Mutations in a minibinder against a Legionella sensory histidine kinase/response regulator

The target is a sensory histidine kinase/response regulator from Legionella, possibly a single domain of it.

Target sequence: MENNQGKRSSDALENKPDLLNLANFPLLNEQAGLNTANSKSVLAEMLTIMVNDSLPNDLARMKEAHDLNDWESTQNIAHKIKGGAVYLGTVRLKMACQHLEHYWKSGHSELLEPLYQQVITVINDSLEAMNDWLEKHG

Starting binder: GSLFEKFKIIASAARIVPFYVKFLFGDDLDDIDEEKVEEKIEELKEKARNIDDEELRELVLEAIEDFIDFLDFLSKIRERRRRRRRRRRRRRR

Computed backbone of the complex, before any changes:
């Protein structure tokens, strides 16, 4: 391990090719969600709200902002989605949202559209994974 | 050091989430002290702003913002549980 604690603030942004490759991140890490919820019953209740209310509503709002070419609002909504994803174990969704948010904040614009499309794809895949989990454990 | 302060701030936020979850899924939703939660969030933000290392400061503030967003998600669960409790009380009459 390097002993240098002083990393430059842009190091994560210089790894741009990794921004569009999320295949190694799971769609749903059950143990991470259980660490938050303390039981499968509570996790099921949280995932139900995510699948039926929170994520569909945020997806619709994100698409609307994107249709208006409002990237600030688009990434602000991705930031909100990330908060749930961090705690519920939808790891790929967390990474997709984080990459869009961080890229926008870097001031670059070339990858905004592919990063947005990645978020949309991962939202839909995450909804499917959560529904599959709920069918087995809900 | 700044790493030690990052750990303390993140650990404080991490302790609030399980407590908030246990409270929301308990029987009495009236005991949530929103003023104390807000006060703790502001305390954590102020401690984070005083972290010397800019990169570390940004990471800790982002973690606090993620936590705030999750609390908003949890408020939807709180309302859903309140509606379920009210329906059960009406059916027992």
């Amino acid at each position: 391990m390097e002993n240098n604690q002083g990393k430059r603030s842009s190091d994560a942004l210089e790894n741009k090719p990794d921004l569009l490759n999320l295949a190694n991140f799971p769609l749903l890490n059950e143990q991470a969600g259980l660490n938050t919820a303390n039981s499968k019953s509570v996790l099921a209740e949280m995932l139900t709200i995510m699948v039926n209310d929170s994520l569909p509503n945020d997806l619709a709002r994100m698409k609307e902002a994107h249709d208006l070419n409002d990237w600030e609002s688009t990434q602000n909504i991705a930031h909100k989605i990330k908060g749930g994803a961090v705690y519920l174990g939808t790891v790929r969704l967390k990474m997709a949202c984080q990459h869009l948010e961080h890229y926008w904040k870097s001031g670059h614009s070339e990858l905004l559209e592919p990063l947005y499309q990645q978020v949309i794809t991962v939202i839909n895949d995450s909804l499917e994974a959560m529904n599959d989990w709920l069918e087995k454990h809900g | 050091g700044s790493l030690f302060e990052k750990f303390k701030i993140i650990a404080s936020a991490a302790r609030i989430v399980p407590f908030y979850v246990k409270f929301l899924f308990g029987d009495d939703l009236d005991d949530i002290d929103e003023e104390k939660v807000e006060e703790k969030i502001e305390e954590l933000k102020e401690k984070a702003r005083n972290i010397d290392d800019e990169e570390l400061r940004e990471l800790v503030l982002e973690a606090i913002e993620d936590f705030i967003d999750f609390l908003d998600f949890l408020s939807k669960i709180r309302e859903r549980r309140r509606r379920r409790r009210r329906r059960r009380r009406r059916r027992r009459r």

All structures and outcomes are computed, and statements about binding describe predicted interface quality, untested by experiment.

1. The starting binder is the first baseline, and this variant adds Val21Ile, Glu55Asp and Arg81Ala. Val21 rests against target Ala37 and Met46, Arg81 forms a salt bridge with target Glu45, and Glu55 has no stable contact. The predicted effect is negative. No reliable pose emerges; losing the salt bridge or crowding position 21 could be responsible.

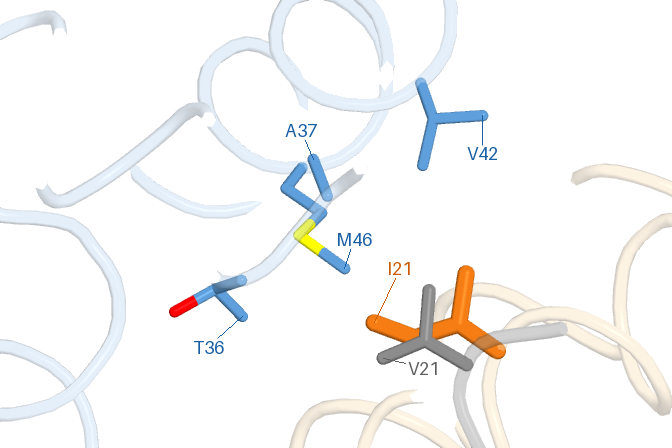
Val21Ile near target Ala37 and Met46, with the old side chain gray, the new one orange and target residues blue. Throughout, dashed lines are the polar contacts of just the one model drawn; only those that persist from model to model count as bonds in the text.

2. Glu55Lys, Phe70Ser and Asp72Glu are combined. Phe70 lies against target Thr36, Met46, Gly84, Tyr87 and Leu88, Asp72 pairs with target Lys80, and Glu55 is uninvolved. The variant is predicted to bind far worse. Its placement is uncertain, plausibly because a small, polar serine cannot fill the ring's largely nonpolar site.

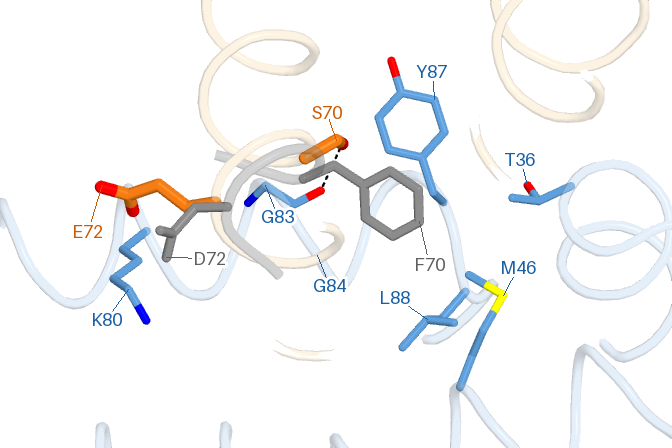
Phe70Ser and Asp72Glu with target Met46, Lys80, Tyr87 and Leu88.

3. Asp66Asn alters a salt-bridge partner of target Lys82, and Arg80Lys a residue lying on target Ile49. The pair is expected to hurt binding. Lys80 of the binder keeps the Ile49 contact and bridges to target Asp53, while neutral Asn66 only packs against target Gly83. The new ion pair apparently does not repay the lost one.

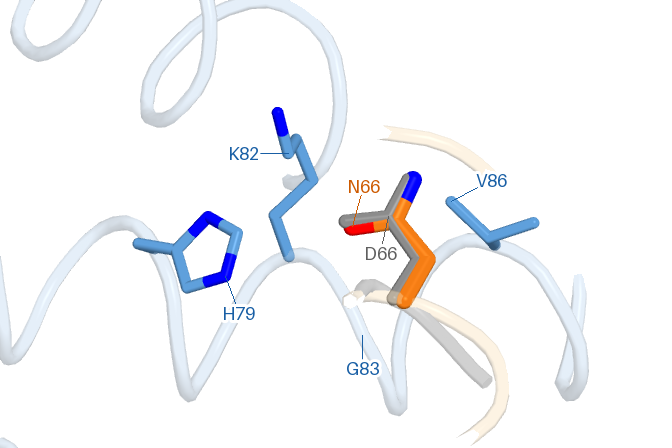
Asp66Asn among target His79, Lys82, Gly83 and Val86.

4. The next mutations are Glu65Gln and Asp66Val. Glu65 grazes target His79, and Asp66 pairs with target Lys82. They are predicted to diminish binding sharply. The model cannot settle on a pose. Both acids are gone, and Asp66, with its firmer contact, is the likelier loss.

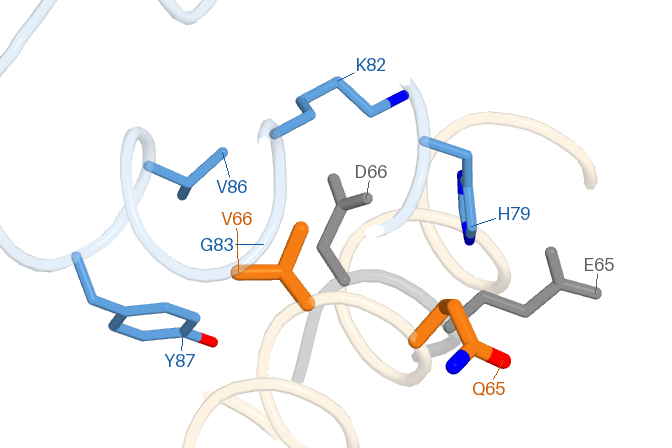
Asp66Val and Glu65Gln, overlaid on the baseline pose, near target His79 and Lys82.

5. This variant carries Lys22Phe, Phe70Gly and Phe73Tyr. Lys22 brushes target Asn38, Phe70 covers the patch around target Tyr87, and Phe73 sits among target Met46, Ile49, Met50, Ser54 and Leu88. The predicted effect is strongly negative, with no dependable pose. Glycine probably leaves a cavity and loosens the helix, though the other mutations may contribute.

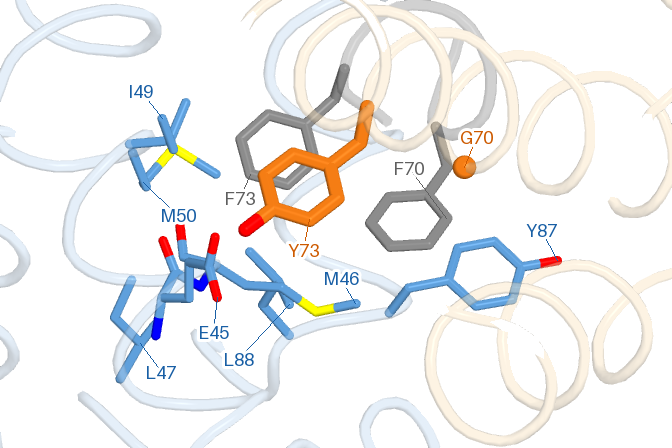
Phe73Tyr and Phe70Gly, overlaid on the baseline pose, with target Met46, Ile49, Met50 and Tyr87.

6. Ile77Val and Arg80Glu change two residues that touch target Ile49; Ile77 also reaches target Met46. The variant is predicted to bind better and becomes the baseline. Both new residues stay on Ile49. Val77 gives up Met46, which binder Leu74 now contacts, and binder Asp66 gains target Val86. The smaller side chain may let the helix settle differently, but the charge reversal could also matter.

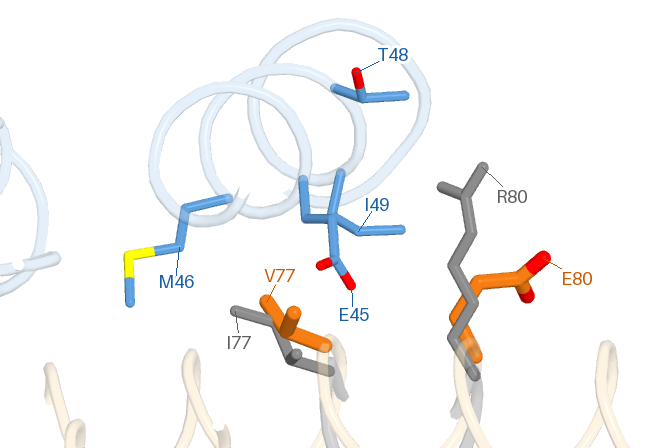
Ile77Val and Arg80Glu beside target Met46 and Ile49.

7. Leu3Ala accompanies Glu62His. Leu3 has no steady contact, whereas Glu62 bridges to target Lys82 and hydrogen-bonds to target His102, despite the nearby like charge of target Glu101. Binding is predicted to diminish. His62 trades these partners for a hydrogen bond to target Lys105, and the Asp66 contact with Val86 and binder Arg84's salt bridge to target Glu45 disappear. Losing the carboxylate is the likely cause.

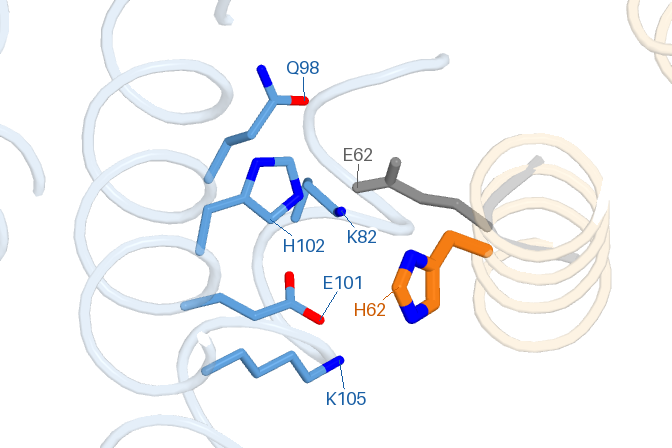
Glu62His near target Lys82, Glu101, His102 and Lys105.

8. Ala14Val, Glu62Arg and Arg84His come together. Ala14 makes no lasting contact, Glu62 engages target Lys82 and His102, and Arg84 pairs with target Glu45. The set is expected to hurt greatly. No trustworthy pose results, perhaps because Arg62 brings positive charge toward Lys82 while His84 weakens a second ion pair.

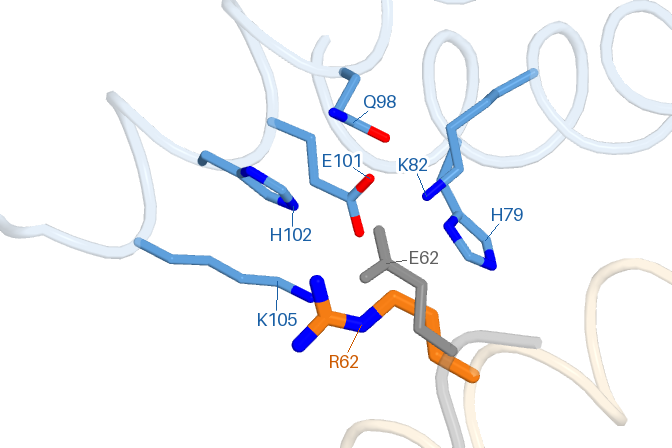
Arg62 replacing Glu62 near target Lys82, Glu101 and His102.

9. The mutations are Phe67Leu, Asp69Ser and Arg85Leu. Phe67 now only skims target Tyr87, Asp69 hydrogen-bonds to target His79, and Arg85 has no regular partner. The predicted effect is positive, and all three are kept. Leu67 still skims Tyr87, Ser69 lightly touches target His79, Lys80 and Gly83, and binder Phe70 gains packing on target Gly83 and Gly84. Smaller neighbors may let that ring sit closer.

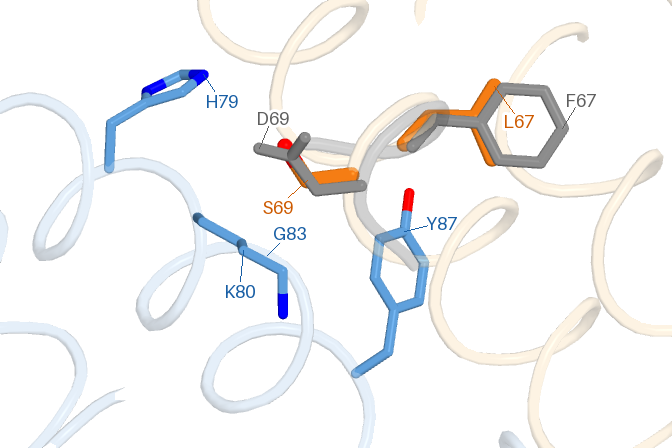
Asp69Ser and Phe67Leu with target His79, Lys80, Gly83 and Tyr87.

10. Gly26Ala, Leu59Glu and Lys76Leu follow. Gly26, in a loop, and Leu59 lack stable contacts, while Lys76 lies near the like charge of target Lys80. The combination is predicted to boost binding and becomes the baseline. Leu76 packs against target Ile49 and Ser54, and the other two remain uninvolved. Exchanging repulsion for nonpolar contact is the likeliest explanation, although it is not tested alone.

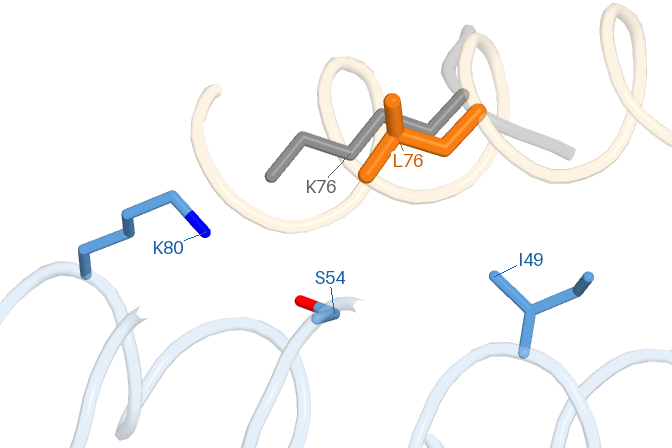
Lys76Leu with target Ile49, Ser54 and Lys80.

11. Ile10Arg, Arg15Glu and Ile41Val affect residues with no steady hold on the target. The variant is predicted to bind worse. The replacements make no stable contacts either, so the interface offers no explanation; the binder's own fold might be disturbed.

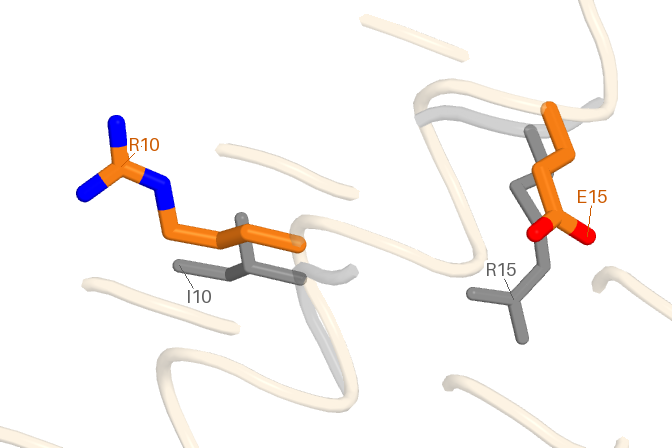
Ile10Arg and Arg15Glu, with no target residue close enough to draw.

12. This variant combines Phe73Asn, Leu74Val and Arg81Tyr. Phe73 and Leu74 share target Met46, Phe73 extends to Ile49, Met50, Ser54 and Leu88, and Arg81 pairs with target Glu45. A large loss of binding is predicted, and the pose is unresolved. Polar asparagine probably suits the nonpolar site poorly, and tyrosine cannot form the salt bridge.

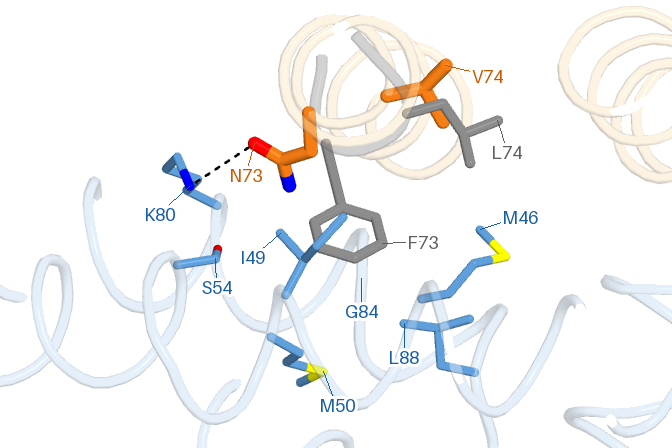
Phe73Asn and Leu74Val facing target Met46, Ile49, Met50 and Leu88.

13. Ala13Met, Glu46Arg and Arg84Lys alter binder positions that have no persistent contact in this baseline. The predicted effect is neutral, and the baseline stays. Met13 grazes target Tyr87 and binder Glu65 now packs against target His79, but these peripheral contacts seem to add little.

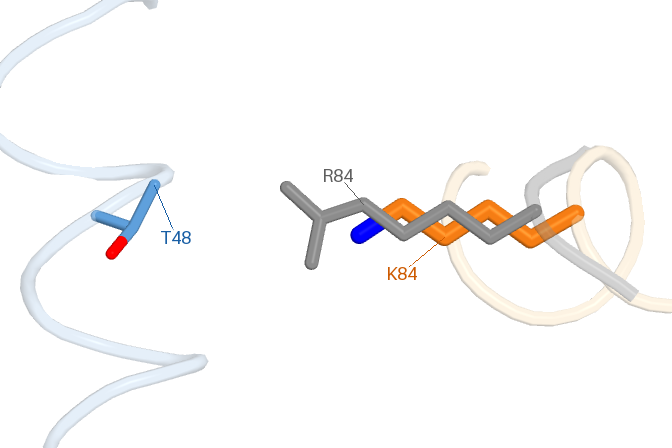
Arg84Lys near target Thr48.

14. Val21Ile returns, with Leu67Phe and Arg81Glu. Val21 touches target Met46, Leu67 brushes target Tyr87, and Arg81 bridges to target Glu45. Together they are expected to hurt considerably. Ile21 adds target Thr36 and Phe67 stays marginal, while Glu81 faces Glu45 with the same charge. Turning attraction into repulsion is the most evident liability.

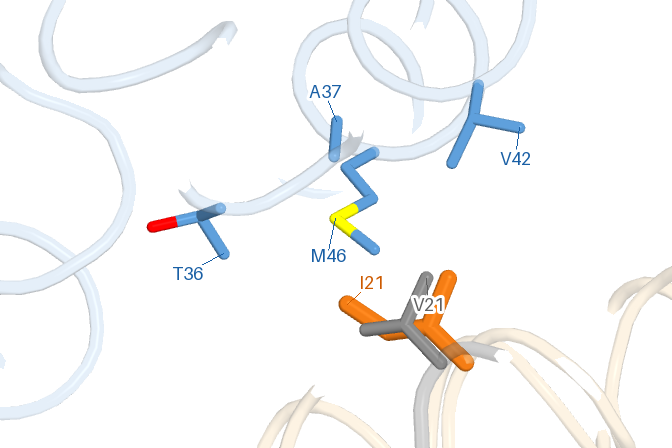
Val21Ile among target Thr36, Ala37, Val42 and Met46.

15. Glu62Asp, Asp66Tyr and Arg81Ala replace both salt-bridge partners of target Lys82 and the partner of target Glu45. The variant is predicted to bind much worse. The shorter Asp62 merely brushes target His79, Ala81 has no steady contact, and Phe70 loses target Gly83. Tyr66 packs against target His79, Lys82 and Gly83 and hydrogen-bonds to Lys82, which apparently cannot compensate for the missing ion pairs.

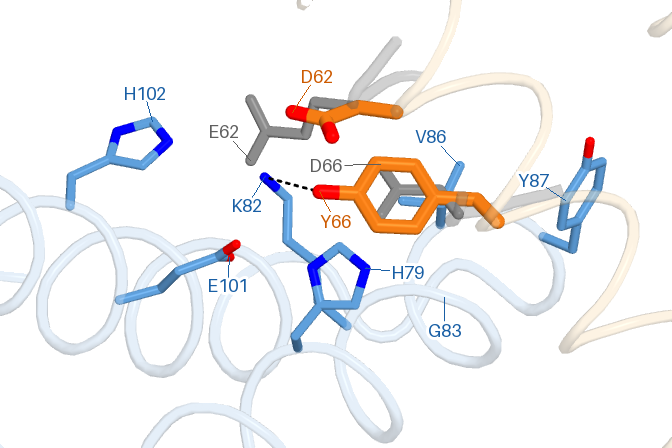
Asp66Tyr and Glu62Asp around target His79, Lys82, Gly83 and His102.

16. Glu62Val and Arg81Leu change the residues that engage target Lys82 and His102 at one end of the interface and Glu45 at the other. The predicted effect is negative. Val62 only grazes Lys82, and Leu81 only grazes Glu45. Nonpolar side chains seem to be poor partners for these charged groups.

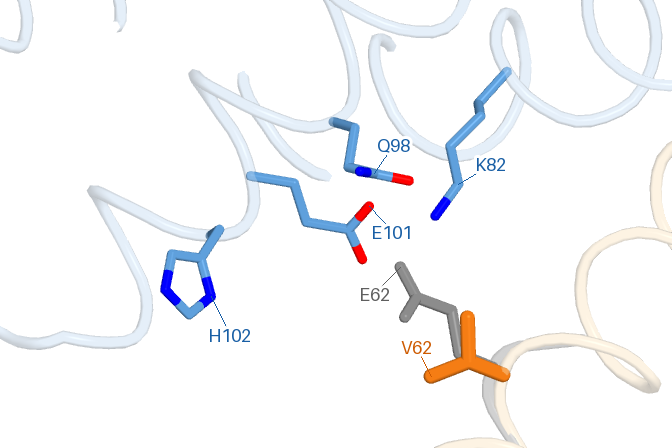
Glu62Val near target Lys82, Glu101 and His102.

17. Glu62Gln is paired with Phe73Tyr. Glu62 holds target Lys82 and His102, and Phe73 occupies the site between target Met46 and Leu88. The pair is predicted to diminish binding greatly. Gln62 makes only glancing contacts. Tyr73 hydrogen-bonds to the Met46 backbone and keeps target Met50, Ser54 and Leu88, but no longer packs on Met46 or Ile49. The lost charge, the added hydroxyl or both may be responsible.

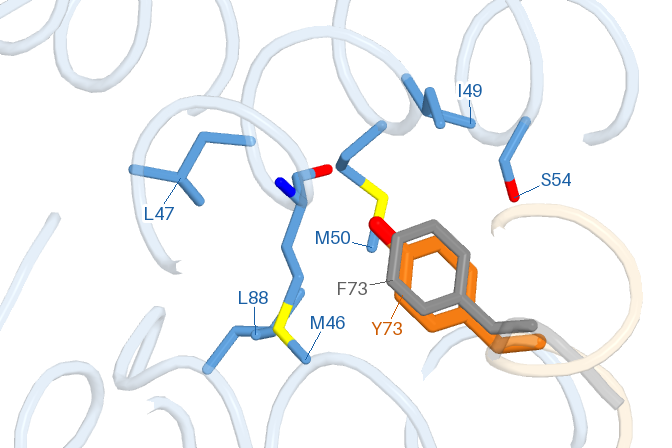
Phe73Tyr among target Met46, Ile49, Met50, Ser54 and Leu88.

The best design is variant 10, which carries Gly26Ala, Leu59Glu, Phe67Leu, Asp69Ser, Lys76Leu, Ile77Val, Arg80Glu and Arg85Leu. It is predicted to bind far better than the starting binder, and its interface is modelled with confidence.

Final binder: GSLFEKFKIIASAARIVPFYVKFLFADDLDDIDEEKVEEKIEELKEKARNIDDEELREEVLEAIEDLISFLDFLSLVREERRRRLRRRRRRRR

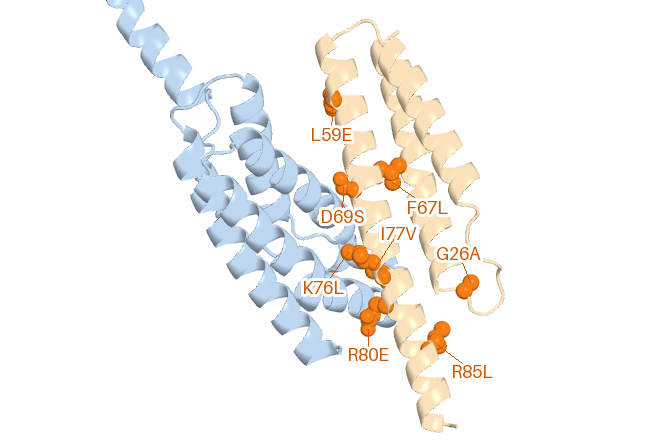
The final complex, with the target pale blue, the binder pale orange and the changed side chains as orange spheres.

The predictions favor a nonpolar center supplied mainly by the binder's third helix. Phe70 covers target Thr36, Gly83, Gly84, Tyr87 and Leu88, and Phe73 sits among target Met46, Ile49, Met50, Ser54 and Leu88. Aliphatic Leu74, Leu76 and Val77 surround them, and the first helix adds Val17, Val21 and Phe25 against target Tyr87, Met46 and Val42, respectively. Small serine at binder position 69 is compatible with close packing.

At the edges, the predictions favor complementary charges: Glu62 and Asp66 for target Lys82, with glutamate's length apparently needed to reach it and His102, and Arg81 for target Glu45. They disfavor small or more polar replacements for the two central phenylalanines, neutralizing or reversing those edge charges, and probably a positive charge at binder position 76, near target Lys80. Because every variant combines mutations, these single-position preferences remain inferences.